# Fitting a nanobody to a helix and loop of nickel superoxide dismutase

How can a binder hold a surface that mixes polar side chains, exposed backbone and small hydrophobic patches? This site on nickel superoxide dismutase from Desulfoluna spans helices and loops, and any polar group buried there needs a partner to replace the water it loses. Every structure and effect described here comes from computation, not measurement.

Target sequence: MKRSFFGLFLAWAVLLSTPTAALAHCEIPCGIYNDEMRFEMILEHIKTIEKSMNAINDLSLADKGNTNQVVRWVSNKERHAEEIQEIATQYFLAQRVKIPKGTKGMKDYVESLKYIHQLVVFAMKAKQSTDIKHVKALQETTEAYRALYRKMTGH

Starting nanobody: QVQLVESGGSLVQPGGSLRLSCAASGRTDDINTMGWFRQAPGKEREFVAAINVNSDKTNYADSAKGRFTLSRDNTKNTVYLQMNSLKPDDTAVYYCAARVNIDGGLRLEDYDYWGQGTQVTVSS

A model of the two together, with the target as the first chain:
Amino acid sequence: MKRSFFGLFLAWAVLLSTPTAALAHCEIPCGIYNDEMRFEMILEHIKTIEKSMNAINDLSLADKGNTNQVVRWVSNKERHAEEIQEIATQYFLAQRVKIPKGTKGMKDYVESLKYIHQLVVFAMKAKQSTDIKHVKALQETTEAYRALYRKMTGH
Amino acid sequence: QVQLVESGGSLVQPGGSLRLSCAASGRTDDINTMGWFRQAPGKEREFVAAINVNSDKTNYADSAKGRFTLSRDNTKNTVYLQMNSLKPDDTAVYYCAARVNIDGGLRLEDYDYWGQGTQVTVSS
């Protein structure tokens, strides 16, 4: 039976190609550990922003200017602030915040949108300034959203 | 674009104290660093102290360390130089200065805006 043998080869080839491609494109973290990893990544970016701000502010009081070193720290600060915005929007806003079907969960949904927007705005302010108050704002907003997120997901 | 107005210069006895103020107006959001310089008769203008407005960190000239304290009130865009244990050698015109550039420097040429100066005289 030539058709049965040929069908087994085609099914086997499809099985090998599709599962491998699906596994290679499984980009969405599943479960609570991936969510917590994103919060830890945000906190690490905030630490790097703070270090960059401190370095820039210290260099501003040195006996002579060092334009190259200041530019390197500014670039580093802005890159890490952009990573926070990316996590807030592409991971949490786009993939983890669900639109409620009714009035249940609407308050927590709106509060989640508030914190995510605050992360984006405070990260933008951290790009535009070396004022340490923006690090404080990012830290407080991250911890507040983390606490809300744990409440919403039962952790 | 930025105006600086000093006040508080006076005649004081050796060992006395004096507080200078500098109020900034105009485009004050552009300021990175504010500081004080002084010029004694027959001498070049010299650095006294500076404060970074984003961190409130300070740098003092050796002649000021331990005797002068620079502080800021960001709600009033004002810096204060508290001068204690004044000596005759502190006699000078004191100038407030502001720098908008974030890449640093404490030299005269690093500062973009200057006040008119306020006279401090320490005399027995």

Numbering is sequential along each chain, not by an antibody scheme. All replacements are in the nanobody, and each variant is compared with the parent sequence, the best design so far.

## 1. N59Q+G104S+G105S+L106H

N59Q+G104S+G105S+L106H is likely to be very detrimental to binding. In the parent, N59 in CDR2 hydrogen-bonds to the backbone of target L61, while G105 and L106 in CDR3 pair backbones with target A62 and D63. The variant has no reliable pose, perhaps because this close fit is disturbed.

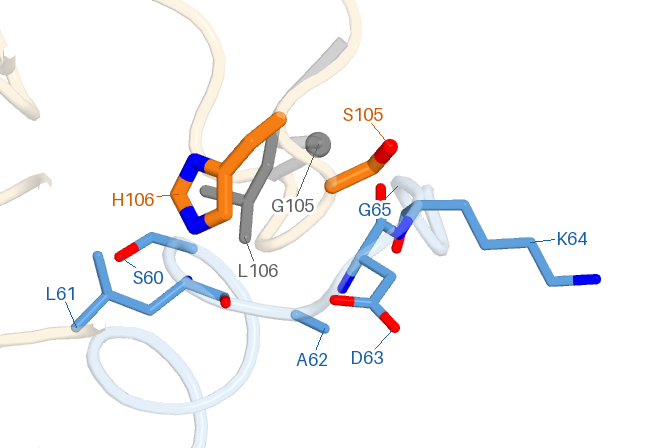
G105S and L106H overlaid on the parent pose near target S60 to G65, with old side chains gray, new ones orange and target residues blue. Here and below, any dashes link polar atoms that lie close in one sampled model; the discussion ignores those that don't recur across predictions.

## 2. M34I+D103Y

Predicted binding after M34I+D103Y is better than the parent's, and both replacements are kept. In CDR3, D103 hydrogen-bonds to target T67; Y103 instead lies against T67 and V70 and pairs backbones with target N66. An aromatic ring plausibly suits this partly hydrophobic patch better than a carboxylate. Position 34 in CDR1 has no steady contact, though it could contribute indirectly.

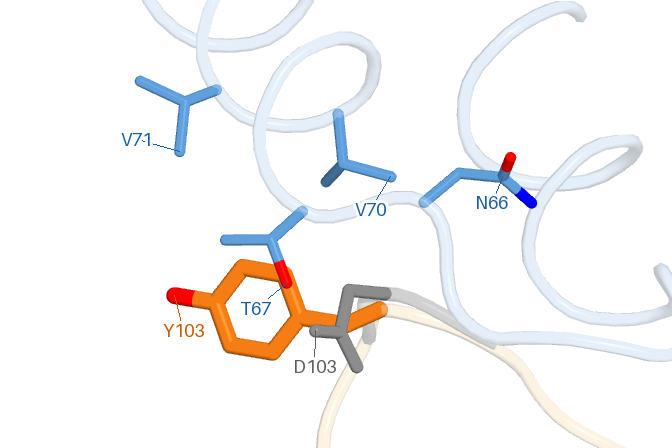
D103Y with target N66, T67, V70 and V71.

## 3. N54T+G105L

In this binder, N54T+G105L sharply reduces predicted binding. The nanobody's N54, in CDR2, hydrogen-bonds to target T130, rests against D131 and pairs backbones with I132. Branched threonine may fit poorly here, or leucine may crowd G105's backbone bond to target A62. No dependable pose emerges.

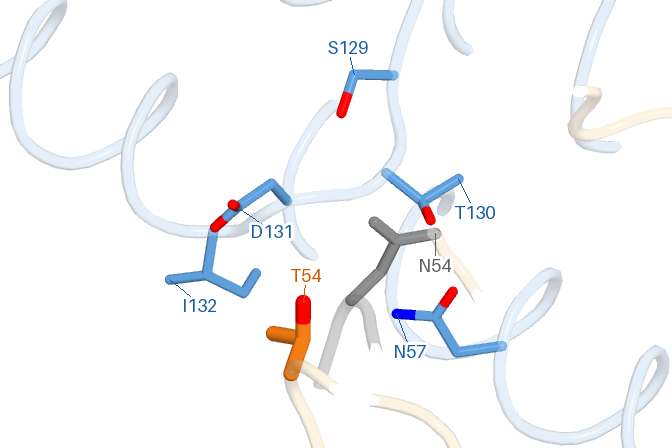
N54T with target N57 and S129 to I132.

## 4. K57S+G104H

With K57S+G104H, the modelled interaction is severely undermined and its pose uncertain. Serine cannot reproduce the salt bridge from K57 in CDR2 to target D58. Histidine adds a ring where G104 only skims the target around L59, S60 and G65.

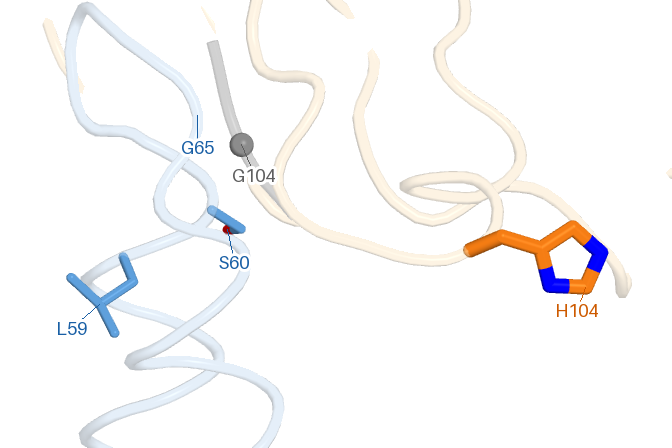
G104H overlaid on the parent pose near target L59, S60 and G65.

## 5. N52L+N54E+Y103M+R107K

N52L+N54E+Y103M+R107K is expected to harm binding greatly, and yields no credible pose. Leucine cannot make the hydrogen bond from N52 in CDR2 to target S60, glutamate brings negative charge near target D131, and methionine replaces the ring beside target V70. R107 only brushes target D63 in this parent.

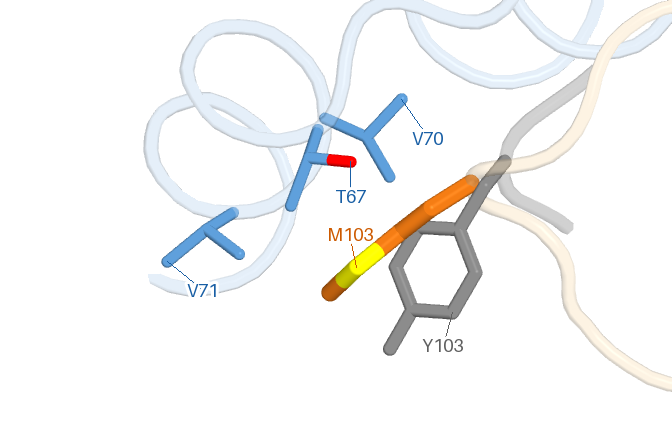
Y103M with target T67, V70 and V71.

## 6. K57R+R99K+L106I

Computed binding after K57R+R99K+L106I improves, making this the parent sequence. R57 keeps the salt bridge to target D58 and also reaches target N54. K99 in CDR3 preserves the hydrogen bond to target S60's backbone. I106 still lies against target L61 and D63, but its backbone partner shifts from D63 to A62.

Y103 and G105 lose their backbone bonds, while R107 gains a salt bridge to target D63 and contact with K64. The loop seems to resettle, and no single replacement can claim the gain.

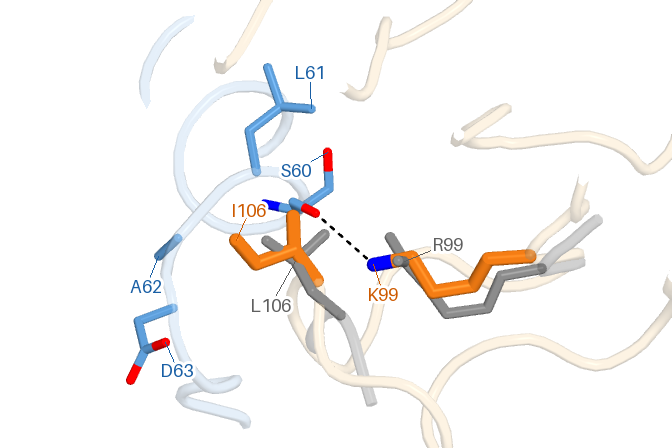
L106I and R99K with target S60 to D63.

## 7. A50T+R57Y+G104S+G105L

A50T+R57Y+G104S+G105L cuts predicted binding drastically, leaving no reliable pose. Tyrosine lacks the charge that pairs R57 with target D58. A50 in CDR2 grazes target L61 and both glycines skim the target, so larger residues may lack room.

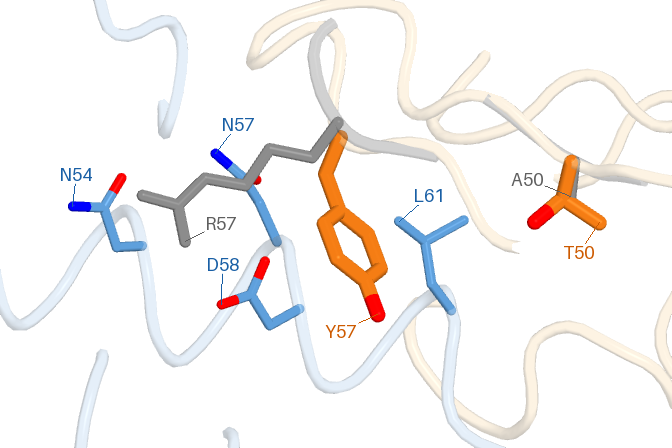
R57Y and A50T overlaid on the parent pose near target N54, N57, D58 and L61.

## 8. N54W+N59T+G104I

N54W+N59T+G104I badly weakens the predicted interaction, and the pose is unresolved. The nanobody loses the asparagines that hydrogen-bond to target T130 and the L61 backbone. Tryptophan may be too bulky, threonine too short, or isoleucine too restrictive for the glycine's place in CDR3.

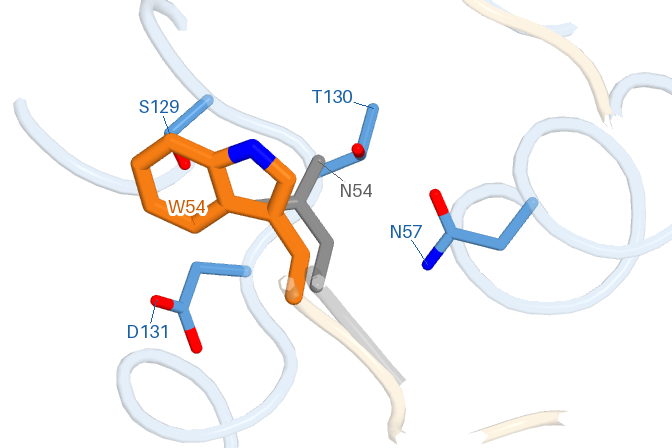
N54W overlaid on the parent pose near target N57 and S129 to D131.

## 9. A50V+G104Y

A50V+G104Y is likely to be highly unfavorable for binding. V50 gains contact with target L61 and I102 with target I56, but Y104 touches the target as lightly as glycine does. R107 loses its hold on target D63 and K64, suggesting that a shift in CDR3 costs more than the added packing returns.

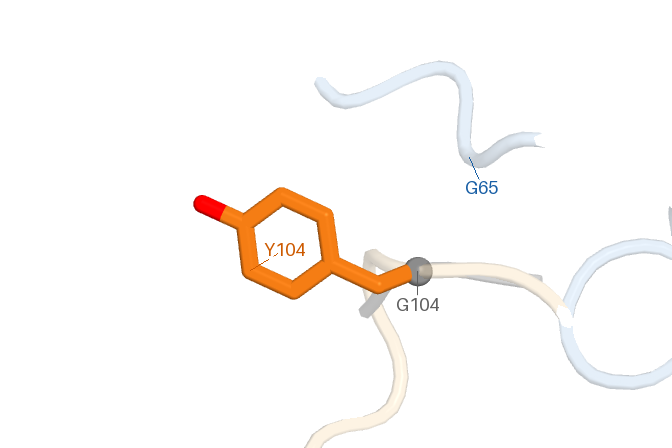
G104Y with target G65.

## 10. N32Q+N59W+G104I+G105Y

Predicted binding after N32Q+N59W+G104I+G105Y falls far below the parent's, with no trustworthy pose. N32 in CDR1 only grazes target S60, but N59 supplies a hydrogen bond to target L61's backbone. Replacing both glycines with bulky residues probably also restricts CDR3's shape.

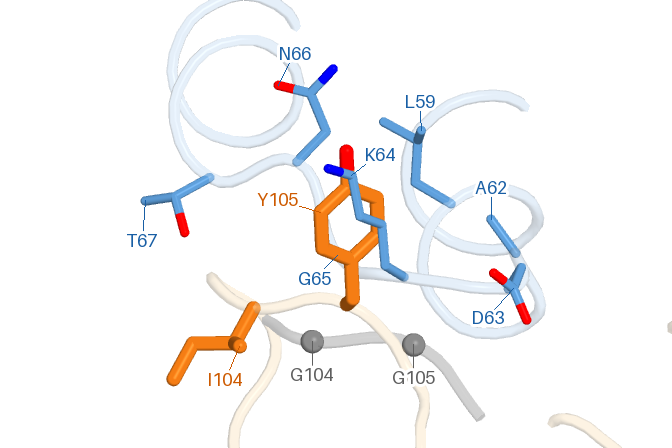
G105Y and G104I overlaid on the parent pose near target L59 and A62 to T67.

## 11. N32G+I51V+S55T+R107G

Here N32G+I51V+S55T+R107G greatly lowers expected binding, and no pose is convincing. Glycine removes the side chain that bridges to target D63, while threonine adds a methyl where S55 in CDR2 meets target N57. The parent's N32 and I51 make only glancing contact.

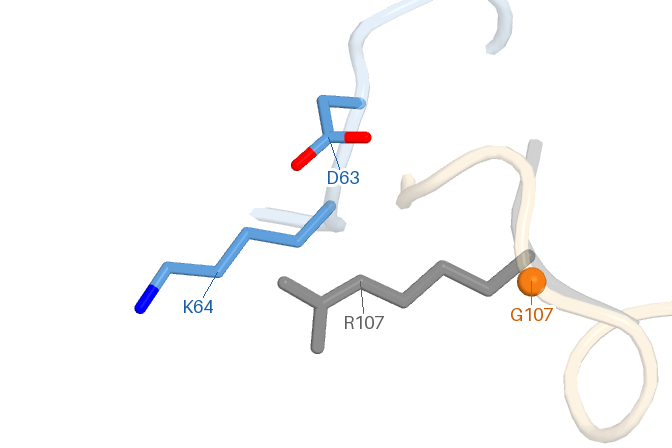
R107G overlaid on the parent pose near target D63 and K64.

## 12. N52G+S55V

Through N52G+S55V, the computed interaction is deeply undermined and loses its defined pose. Glycine removes the side chain that hydrogen-bonds to target S60 and rests against N57 and L61. Valine puts a branched hydrophobic group beside polar target N57. Either could unsettle CDR2.

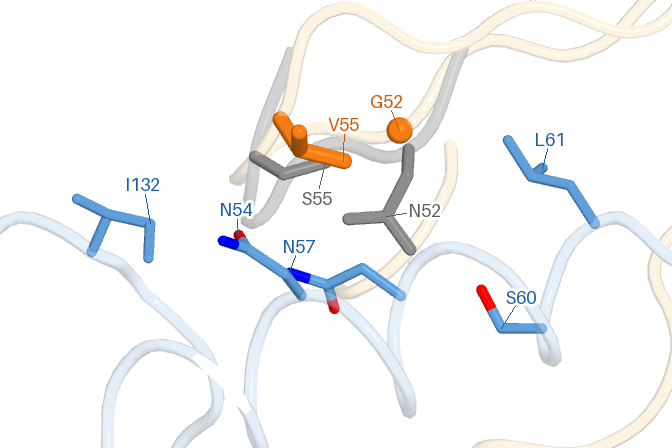
N52G and S55V with target N54, N57, S60, L61 and I132.

## 13. N32Y+R107K

N32Y+R107K is predicted to be detrimental to binding. Y32 gains hydrogen bonds to target N57 and T130, and I102 reaches target I56. However, K107 only brushes target D63, losing the salt bridge and the K64 contact. Arginine's reach and broad guanidinium group may matter beyond its charge.

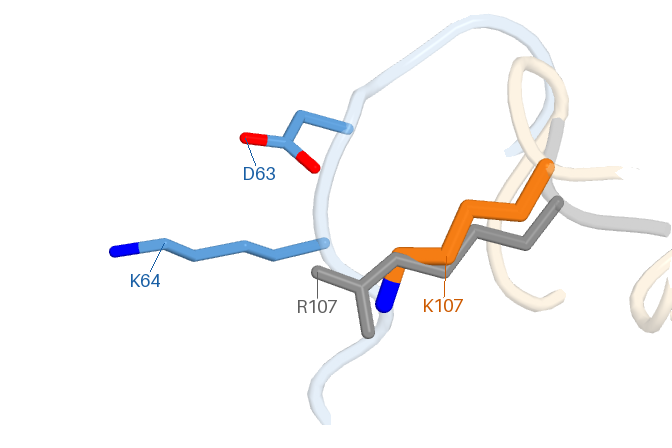
R107K with target D63 and K64.

## 14. T33V+V53L

Modelled binding after T33V+V53L is on par with the parent's, so the pair is not adopted. In CDR1, swapping threonine's hydroxyl for a methyl turns a light touch on target L61 into closer packing. Position 53 in CDR2 has no steady contact either way.

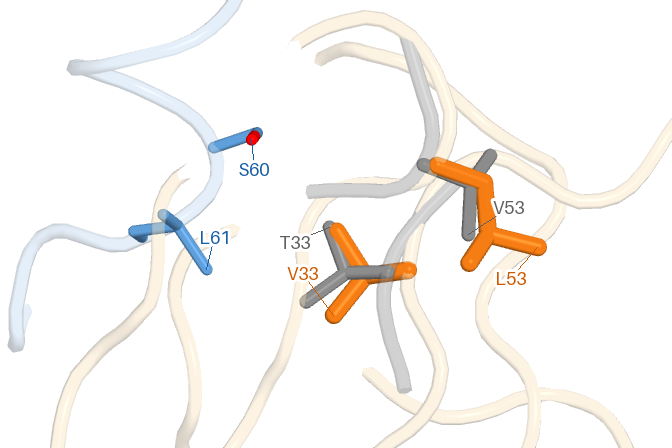
T33V and V53L with target S60 and L61.

## 15. T33V+V53L+N101S+Y111F

T33V+V53L+N101S+Y111F boosts predicted binding, and the whole set is kept. V33 nestles against target S60 and L61, and Y103 extends to target V71. Comparison with variant 14 points to N101S, Y111F or both, perhaps together with the other pair. Neither CDR3 position steadily touches the target, so direct contacts do not explain their effect.

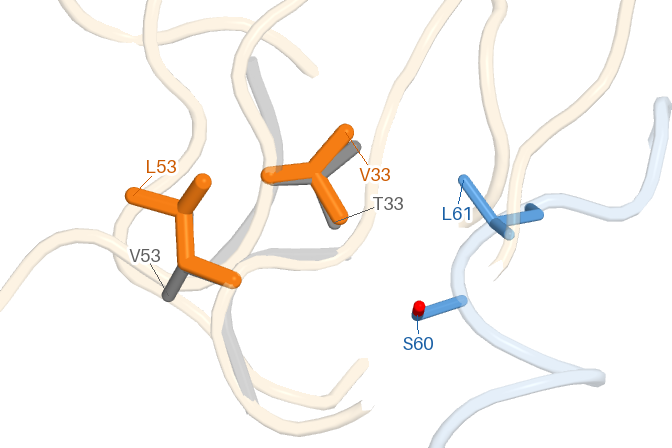
T33V and V53L with target S60 and L61.

## 16. N32V+V33Q+G105L

With N32V+V33Q+G105L, the predicted interaction suffers heavily and has no reliable pose. Glutamine puts a longer, polar side chain where V33 meets target L61, and leucine may crowd the target loop that G105 skims. N32 contributes only light contact in the parent.

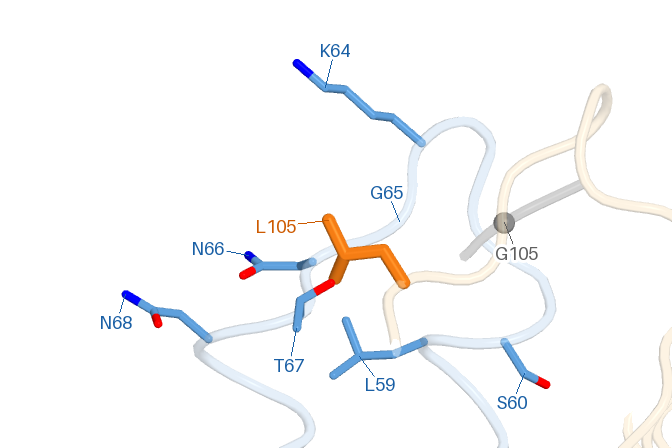
G105L overlaid on the parent pose near target L59, S60 and K64 to N68.

## What this target wants

Variant 15 is the best design overall, with a confidently modelled interface and far better predicted binding than the start.

Final nanobody: QVQLVESGGSLVQPGGSLRLSCAASGRTDDINVIGWFRQAPGKEREFVAAINLNSDRTNYADSAKGRFTLSRDNTKNTVYLQMNSLKPDDTAVYYCAAKVSIYGGIRLEDFDYWGQGTQVTVSS

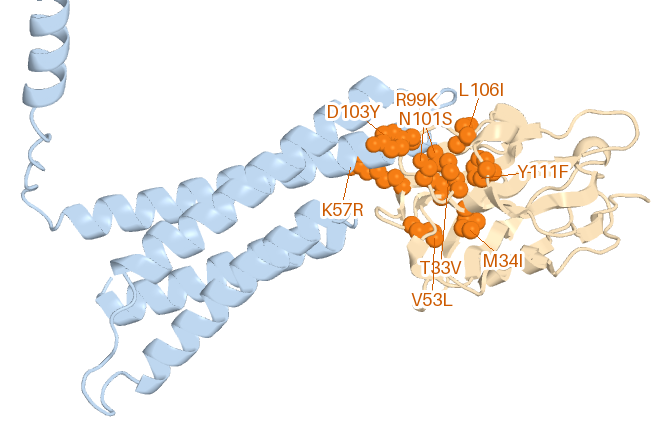
The final complex, with the target pale blue, the nanobody pale orange and side chains that differ from the start as orange spheres.

The predictions favor compact polar residues in CDR2: N52 for target S60, N54 for T130, S55 beside N57, and N59 for the L61 backbone. They favor positive charge at R57 and R107, facing target D58 and D63, and at K99 near the S60 backbone. Hydrophobic packing comes from V33 and I106 around target L61, I102 against I56 and V70, and Y103 across T67, V70 and V71.

They argue against enlarging G104 or G105, replacing the CDR2 asparagines, or giving up either salt bridge. These warnings come from combined replacements, so each position's individual cost remains uncertain.